Designing a nanobody against a sigma-70 region 4 family protein

The target is a sigma-70 region 4 family protein from Verrucomicrobiota, possibly one domain of it: MAANPKMSKQNLKVVVAEDETLFRDFLVRIIRQRFGFEIIGEVATGEEAYQLCDDHRPDLVILDLRLPGITGQELAERLINEQPEAKILIISSVEDPKRIGSLLQMGVTGFLNKKEEFSVFEQAIEAVANGNIFVKASAQTQSDSPDVLDQKELLETLSDREKQIVVFVASGMTNKEIAQNLGLSIKTVESHRSNISKKLKIFDIAGVTLFAVRTGLVTL

The starting nanobody, numbered sequentially along its chain: EVQLVESGGGVVQPGGSLRLSCAASGSIAGVYRMAWYRQAPGKQRELVALIDDDGDTDSADSVKGRFTISRVNAKDTVYLQMNSLRPEDTALYYCYMRKFSDLKYEHYWGQGTLVTVSS

A model of the two together, with the target as the first chain:
């Protein structure tokens, strides 16, 4: 059975799906030199990636979001359904916070902007290979990027109920579960989440989670 | 750690029905996804049906209209109602849970319950 509690073996099997040859080679080099994982395929299209994943059932799949043919998003969805223990790292030049939250909610393990420095790619691959969520978008993930010091001030604009909801969202709870825990209707939870998003100018689960960790509302 | 225990499997004639149950040792409230998978002899494990935390469901084309997944969080139980069973539905059926906790995905599998459809 696939109940393997540990995926830290040296021989993790990896598929890299990226249509830009130089960037694909860059990823492969990191994987080979820093981690020693087994690269079972380097491909440029979603169809090729899907076939390799179906045939070999890799432990880690690194996907460009925009692949020719089957898109990286569509491929990630298929893999999450068919091979739910596979770890998926999305790499993209697109910076849409709502997309990041949606991908995480779907079951994607990590998201990384292509513009990041080498060390961030190493960190992302290491974290995702160990099953840890990793999200790093470029400095432009927030249009009016508040001063990092101002995040604690933003926390204080939230009501106590809103802070509770942020904690539950960062802990992975659904709106129904939040409603049950707080004795609220699901519609009321939705309204609170809308208000939270407006106050924080954060519109995805990944952003809310990072806010909660940075401000100390949740410790990891 | 969560344990999943399936029940309800057995031998049934083509056209028959079975209801599989999956009891979790811990709360399934807060669990983003519960699912049933199956593995027939000599074949790869495949998704049968899934249910997400908002109640949305999906199922494999081969079972659409015949199998229905449901979850009752108050009982920490997931069900698979299987109708109009066919010999090709013969397989070991596994309950699966994907739990999101502490910025990590945790995956839990049951040991499976055997369904045999034979004439």
């Amino acid at each position: 059975m696939a109940a393997n509690p540990k995926m830290s073996k040296q021989n993790l099997k990896v598929v890299v799906a990226e249509d830009e040859t130089l960037f694909r080679d860059f990823l492969v080099r990191i994987i080979r030199q820093r981690f020693g994982f087994e690269i079972i395929g380097e491909v440029a299209t979603g169809e090729e990636a899907y076939q390799l994943c179906d045939d070999h059932r890799p432990d880690l799949v690194i996907l460009d979001l925009r692949l020719p043919g089957i898109t990286g998003q569509e491929l990630a969805e298929r893999l999450i359904n068919e091979q739910p223990e596979a770890k998926i790292l999305i790499i993209s030049s697109v910076e849409d916070p709502k997309r990041i939250g949606s991908l995480l909610q779907m079951g994607v393990t990590g998201f990384l902007n292509k513009k990041e420095e080498f060390s961030v790619f190493e960190q992302a691959i290491e974290a995702v290979a160990n099953g840890n969520i990793f999200v790093k978008a470029s400095a432009q993930t927030q249009s009016d990027s508040p001063d990092v010091l101002d995040q604690k001030e933003l926390l204080e604009t939230l009501s106590d109920r809103e802070k509770q909801i942020v904690v539950f969202v960062a802990s992975g709870m659904t709106n129904k579960e939040i409603a049950q825990n707080l004795g609220l209707s699901i519609k009321t939870v939705e309204s609170h989440r809308s208000n939270i998003s407006k106050k924080l100018k954060i519109f995805d689960i990944a952003g809310v989670t990072l806010f909660a960790v940075r401000t100390g509302l949740v410790t990891l | 750690e969560v344990q999943l225990v399936e029940s309800g499997g057995g031998v049934v004639q083509p056209g028959g029905s079975l209801r599989l149950s999956c009891a979790a040792s811990g709360s399934i409230a807060g669990v983003y996804r519960m699912a049933w998978y199956r593995q027939a002899p000599g074949k790869q494990r495949e998704l049968v049906a899934l249910i997400d935390d908002d109640g949305d469901t999906d199922s494999a084309d081969s079972v659409k209209g015949r199998f229905t997944i449901s979850r009752v969080n108050a009982k920490d139980t997931v069900y698979l109602q299987m109708n109009s069973l066919r010999p090709e539905d013969t397989a070991l059926y596994y309950c699966y849970m994907r739990k999101f906790s502490d910025l990590k995905y945790e995956h839990y599998w049951g040991q499976g319950t055997l369904v045999t459809v034979s004439s």

All structures here are modeled, and every effect on binding is a prediction, not a measurement.

In the first step, D102N/K104R produces tighter predicted binding than the starting nanobody. In CDR3, K104 rests against target G131 and N132, whereas arginine hydrogen-bonds to target N132 and the backbone of N130. Its branched guanidinium group probably suits this polar loop, since position 102 has no lasting contact in either form. This design becomes the incumbent.

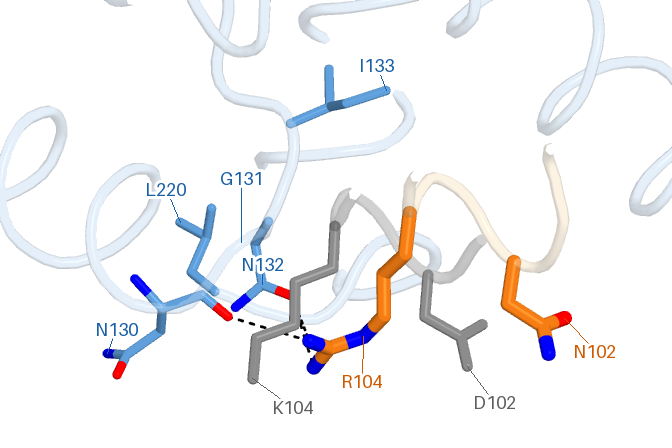
D102N/K104R near target N130, G131 and N132, with old side chains gray, new ones orange and target residues blue. Throughout, dashed lines are the polar contacts of just the one model drawn; the text goes by what most predictions agree on, which may be fewer bonds.

For G30R/D58Y, the predicted verdict is neutral. The binder shifts, R30 in CDR1 grazes target M173, and position 58 in CDR2 stays out of contact. Binder R98 gains a hydrogen bond to the backbone of target M106 without evident benefit, and the incumbent stands.

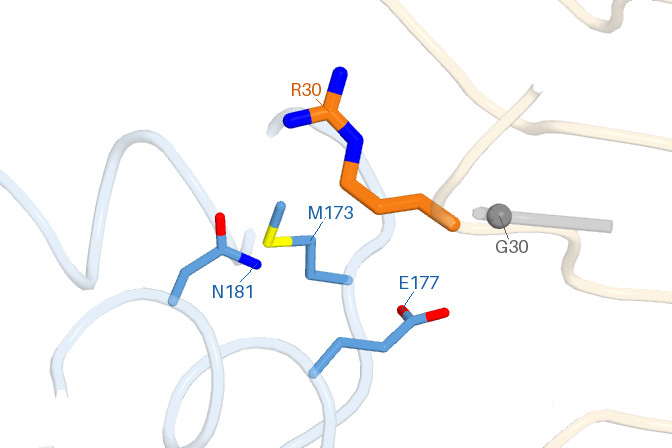
G30R with target M173, E177 and N181.

L50N/D58R/F100S/H107V is a large loss for predicted binding. In CDR2, N50 gains a hydrogen bond to target N81 and R58 a salt bridge to target E77. In CDR3, however, serine loses the packing of F100 on target I133, and valine only brushes target E85, where H107 sat. The new polar contacts seem unable to repay the lost packing, and the variant is dropped.

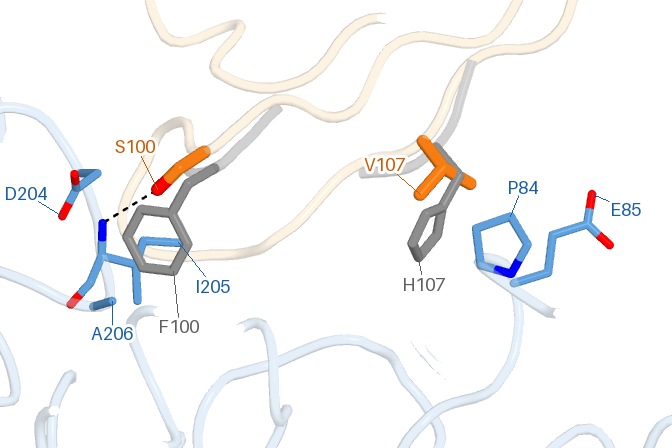
F100S/H107V with target P84, E85 and I205, the old binder overlaid on the new pose.

Following R33H/Y96V/L103N/H107R, the modeled complex shows severely impaired binding. In the incumbent, R33 hydrogen-bonds to target N81, Y96 lies against target P84, L103 pairs its backbone with target I133, and H107 meets target E85. Disturbing so many contact residues may be too much, but the variant cannot be placed reliably and no single substitution can be blamed. None is kept.

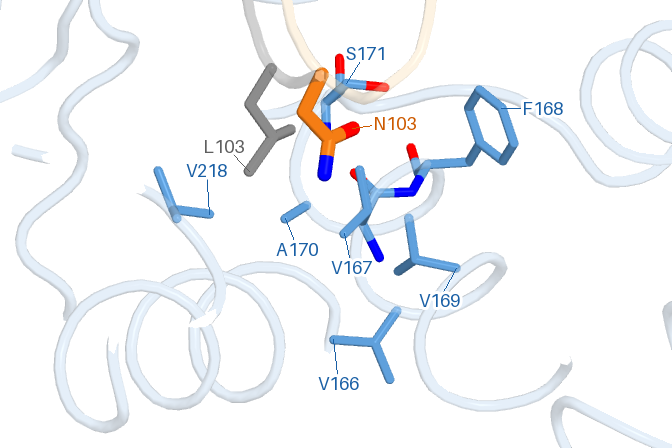
L103N overlaid on the earlier pose, with target V167, A170 and S171.

Y96D/R98H is predicted to give a much worse binder and is discarded. No dependable pose emerges, so only the old contacts offer clues. Aromatic rings stack well on proline, and aspartate would offer target P84 a small charged group in place of the ring of Y96. Histidine may also forfeit the light contacts of R98 with target I80, P84 and G107.

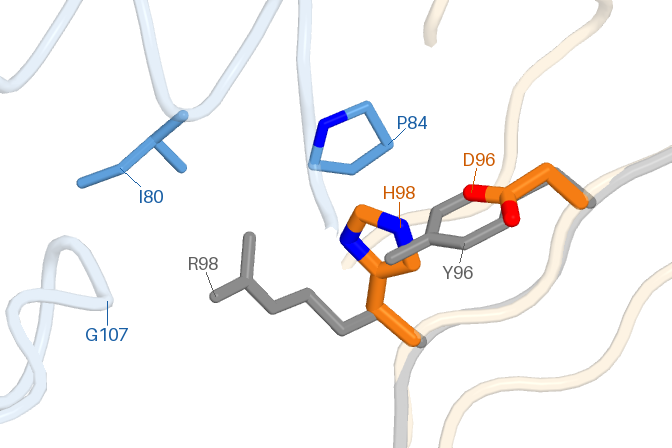
Y96D/R98H overlaid on the earlier pose, with target I80, P84 and G107.

The Y32N/D53S variant enhances computed affinity. Both positions previously lacked stable contacts; in a shifted pose, N32 skims target Q105 and A206, and S53 skims target D204. Removing a negative charge near that aspartate may ease repulsion. Binder R98 also bonds to the backbone of target M106, although that bond brought no evident gain in the second step. Both substitutions join the incumbent.

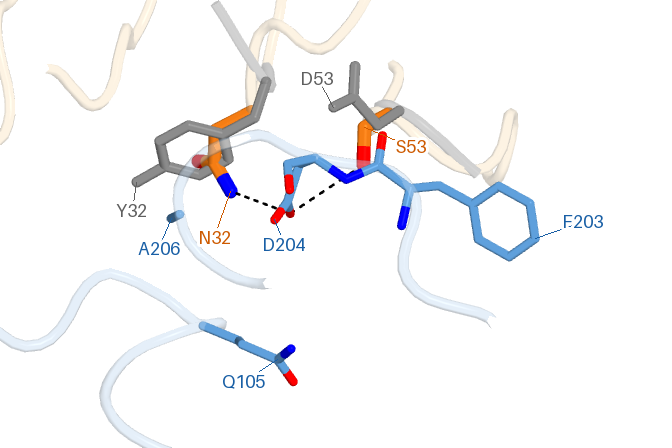
Y32N/D53S with target Q105, D204 and A206, the old binder overlaid on the new pose.

Compared with the incumbent, R33Y/L103K produces far looser predicted binding and is set aside. The pose moves, yet Y33 still hydrogen-bonds to target N81 and K103 keeps the backbone bond to target I133. What disappears is the packing of L103 against target L220. This suggests a preference for a nonpolar side chain at 103, though replacing R33 may also matter.

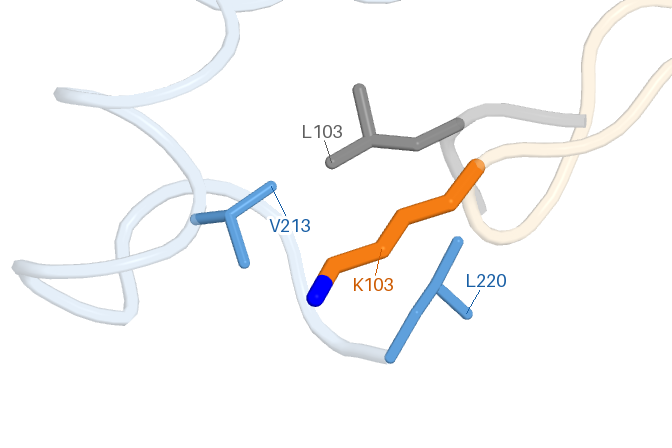
L103K with target V213 and L220, the old binder overlaid on the new pose.

For N32R/S53N, the computed verdict is neutral. As the binder repositions, R32 exchanges faint contacts for a salt bridge with target E177, while N53 loses touch with target D204. An exposed salt bridge often does little more than repay the cost of shedding water, which may apply here. The incumbent remains.

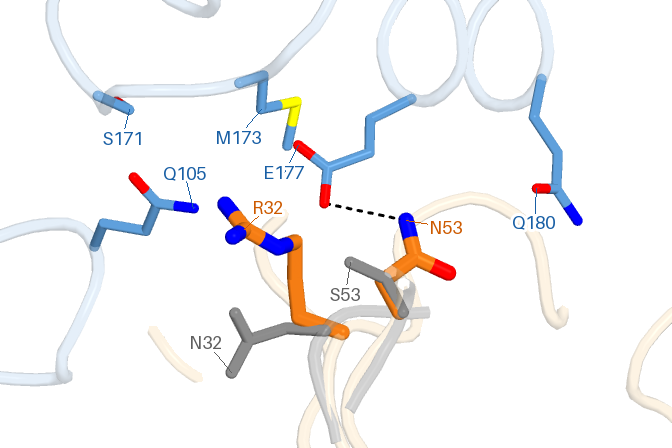
N32R/S53N with target Q105, E177 and Q180, the old binder overlaid on the new pose.

D54M/F100V/R104Y/Y105K is a loss for predicted binding and is not adopted. In the altered pose, V100 no longer reaches target I133 or T209, and Y104 only grazes target G131 through I133. K105 trades the tyrosine's hydrogen bond to the backbone of target L104 for bonds to target G107 and T109. Position 54 stays uninvolved, so poorer CDR3 packing is a plausible cause.

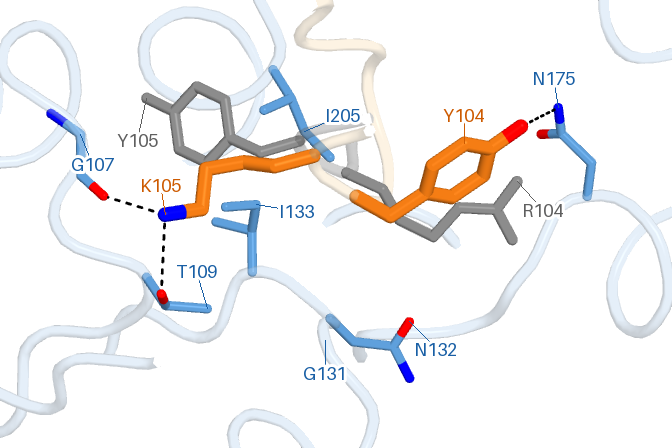
R104Y/Y105K with target G107, T109, N132 and I133, the old binder overlaid on the new pose.

Following S53Y/R98G, the modeled complex shows essentially unchanged binding. Glycine gives up the bond to target M106, and as the pose shifts, binder Y105 loses its hold on target L104 and I133. Meanwhile Y53 settles against target Q105. Either this new packing compensates or the lost contacts are worth little. The incumbent is retained.

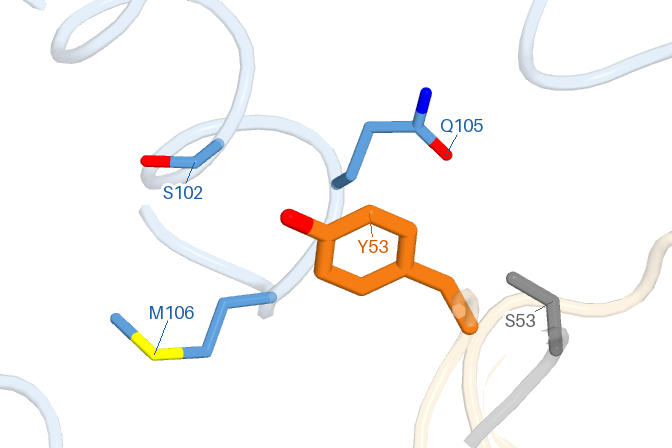
S53Y with target S102, Q105 and M106, the old binder overlaid on the new pose.

D54E/N102S is expected to be a neutral change. Neither acidic residue at 54 engages the target, and serine at 102 grazes target G172 much as asparagine does. These positions appear peripheral, and neither substitution is carried forward.

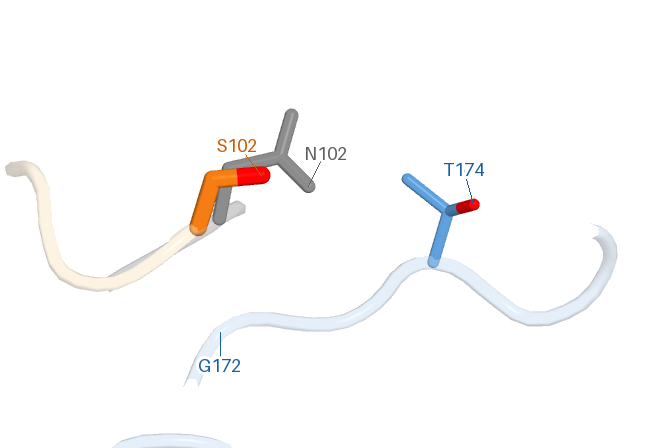
N102S with target G172 and T174, the old binder overlaid on the new pose.

The Y96I/H107M variant sharply reduces computed affinity and is rejected. Isoleucine scarcely reaches target P84, and M107 leans on that proline instead of target E85. Binder W109 gains packing on target E85, apparently without making up the difference. Hydrophobicity alone seems a poor replacement for the two flat rings.

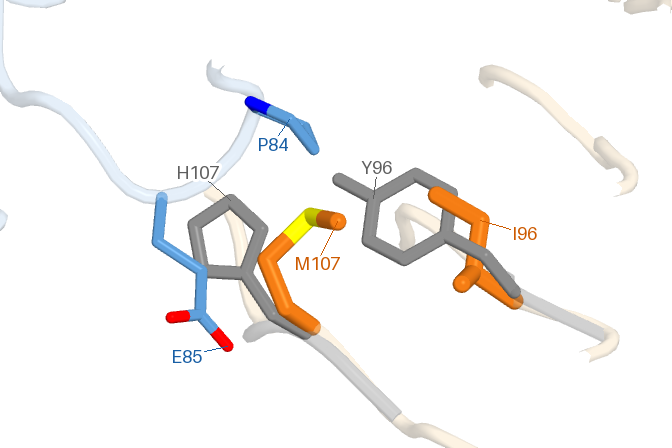
Y96I/H107M with target P84 and E85, the old binder overlaid on the new pose.

Against the incumbent, G30P/F100L produces equivalent predicted binding. Position 30 swaps a marginal contact with target I205 for one with target N181. Leucine at 100 loses target T209 but, unlike serine or valine, still packs against target I133, suggesting that a sufficiently long nonpolar side chain serves here. The incumbent stays.

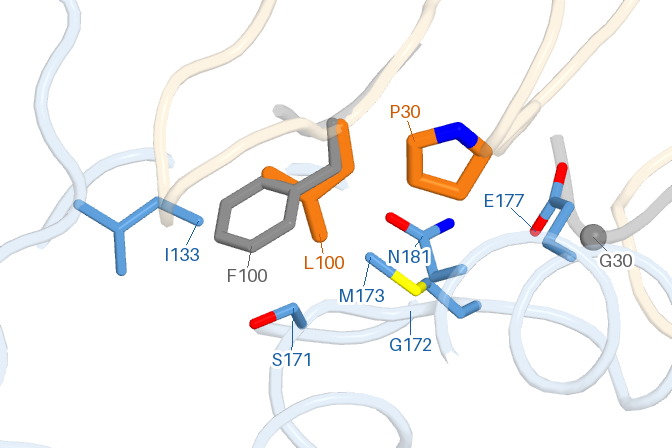
G30P/F100L with target I133, S171 and N181, the old binder overlaid on the new pose.

For I28L/A29F/D56S/D58N, the predicted verdict is favorable. The substituted residues explain little, as only N58 touches the target, lightly, at N81. Elsewhere, binder L50 now packs against target N81, and the backbone of framework R45 hydrogen-bonds to target R57. The benefit may therefore be indirect, and all four substitutions enter the incumbent together.

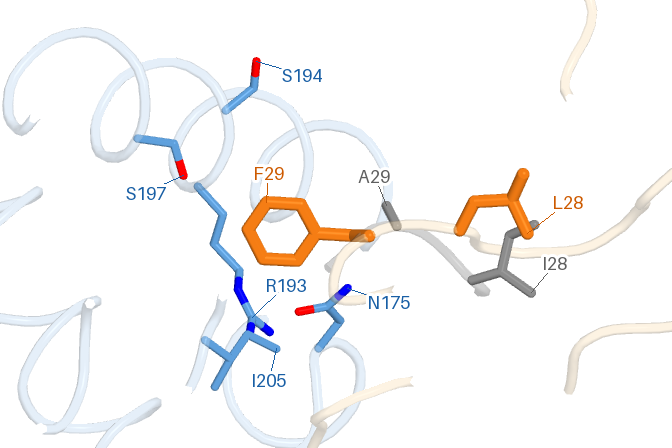
I28L/A29F with target N175, R193 and I205.

S27T/F29N/S53T/S101A is neutral for predicted binding and is not retained. Positions 27 and 29 remain out of contact, while in a shifted pose T53 brushes target Q180 and A101 brushes target Q164. Binder Y105 adds a bond to the backbone of target V108. The result suggests that the ring of F29 is dispensable.

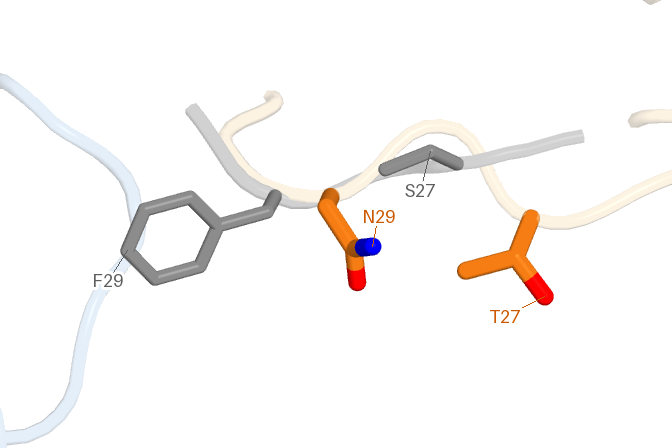
S27T/F29N, the old binder overlaid on the new pose, with no target residue near enough to draw.

Following L50K/Y96E/S101Y/R104S, the modeled complex shows greatly impaired binding, and the incumbent holds. The variant has no trustworthy pose. Judging from the old contacts, charged groups replace the packing of L50 on target N81 and of Y96 on target P84, while S104 is probably too short to bond with target N130 and N132. S101 had no stable contact to lose.

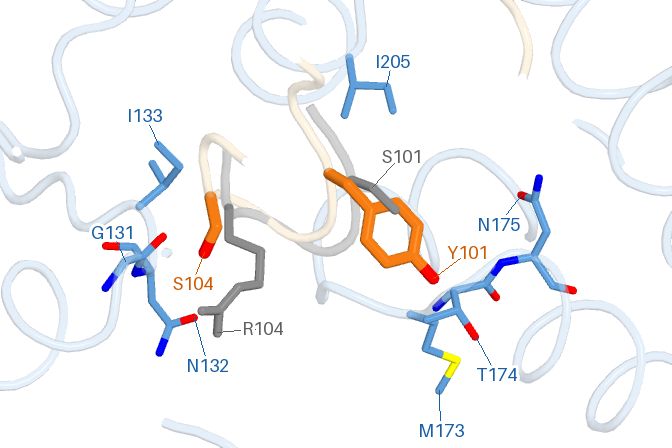
S101Y/R104S overlaid on the earlier pose, with target G131, N132 and I133.

The best design combines D102N/K104R, Y32N/D53S and I28L/A29F/D56S/D58N. It is predicted to bind far better than the starting nanobody, through a confidently modeled interface.

Its sequence: EVQLVESGGGVVQPGGSLRLSCAASGSLFGVNRMAWYRQAPGKQRELVALIDSDGSTNSADSVKGRFTISRVNAKDTVYLQMNSLRPEDTALYYCYMRKFSNLRYEHYWGQGTLVTVSS

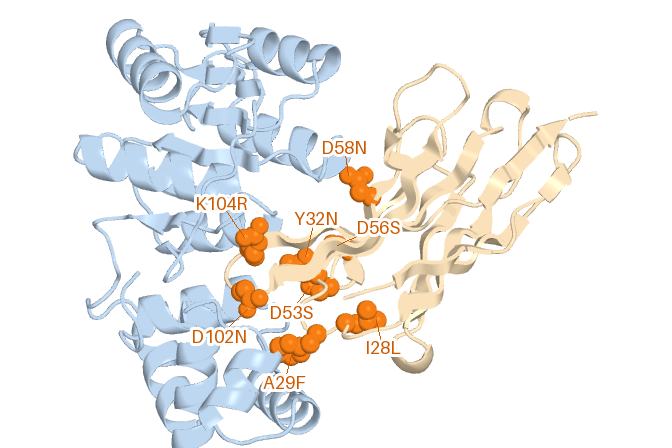
The final complex, with the target pale blue, the binder pale orange and side chains that differ from the start as orange spheres.

The predictions favor a binder that holds two patches of this target. At target N81, P84 and E85, they favor rings at binder Y96 and H107, supported by the untested framework residues Y37 and W109, with R33 donating a hydrogen bond and L50 providing nonpolar packing. Every variant that replaces R33, L50, Y96 or H107 fares far worse, although none of these positions is changed alone.

At target L104 through G107 and N130 through I133, the predictions favor a CDR3 with phenylalanine or leucine at 100, leucine at 103, arginine at 104 and tyrosine at 105, combining packing with hydrogen bonds to the target backbone. The room for variation lies mainly at the periphery, including binder positions 29, 30, 32, 53 and 102. The changes to avoid are removing the ring at 96, shortening the side chain at 100, making 103 polar, and trading central packing for new polar contacts.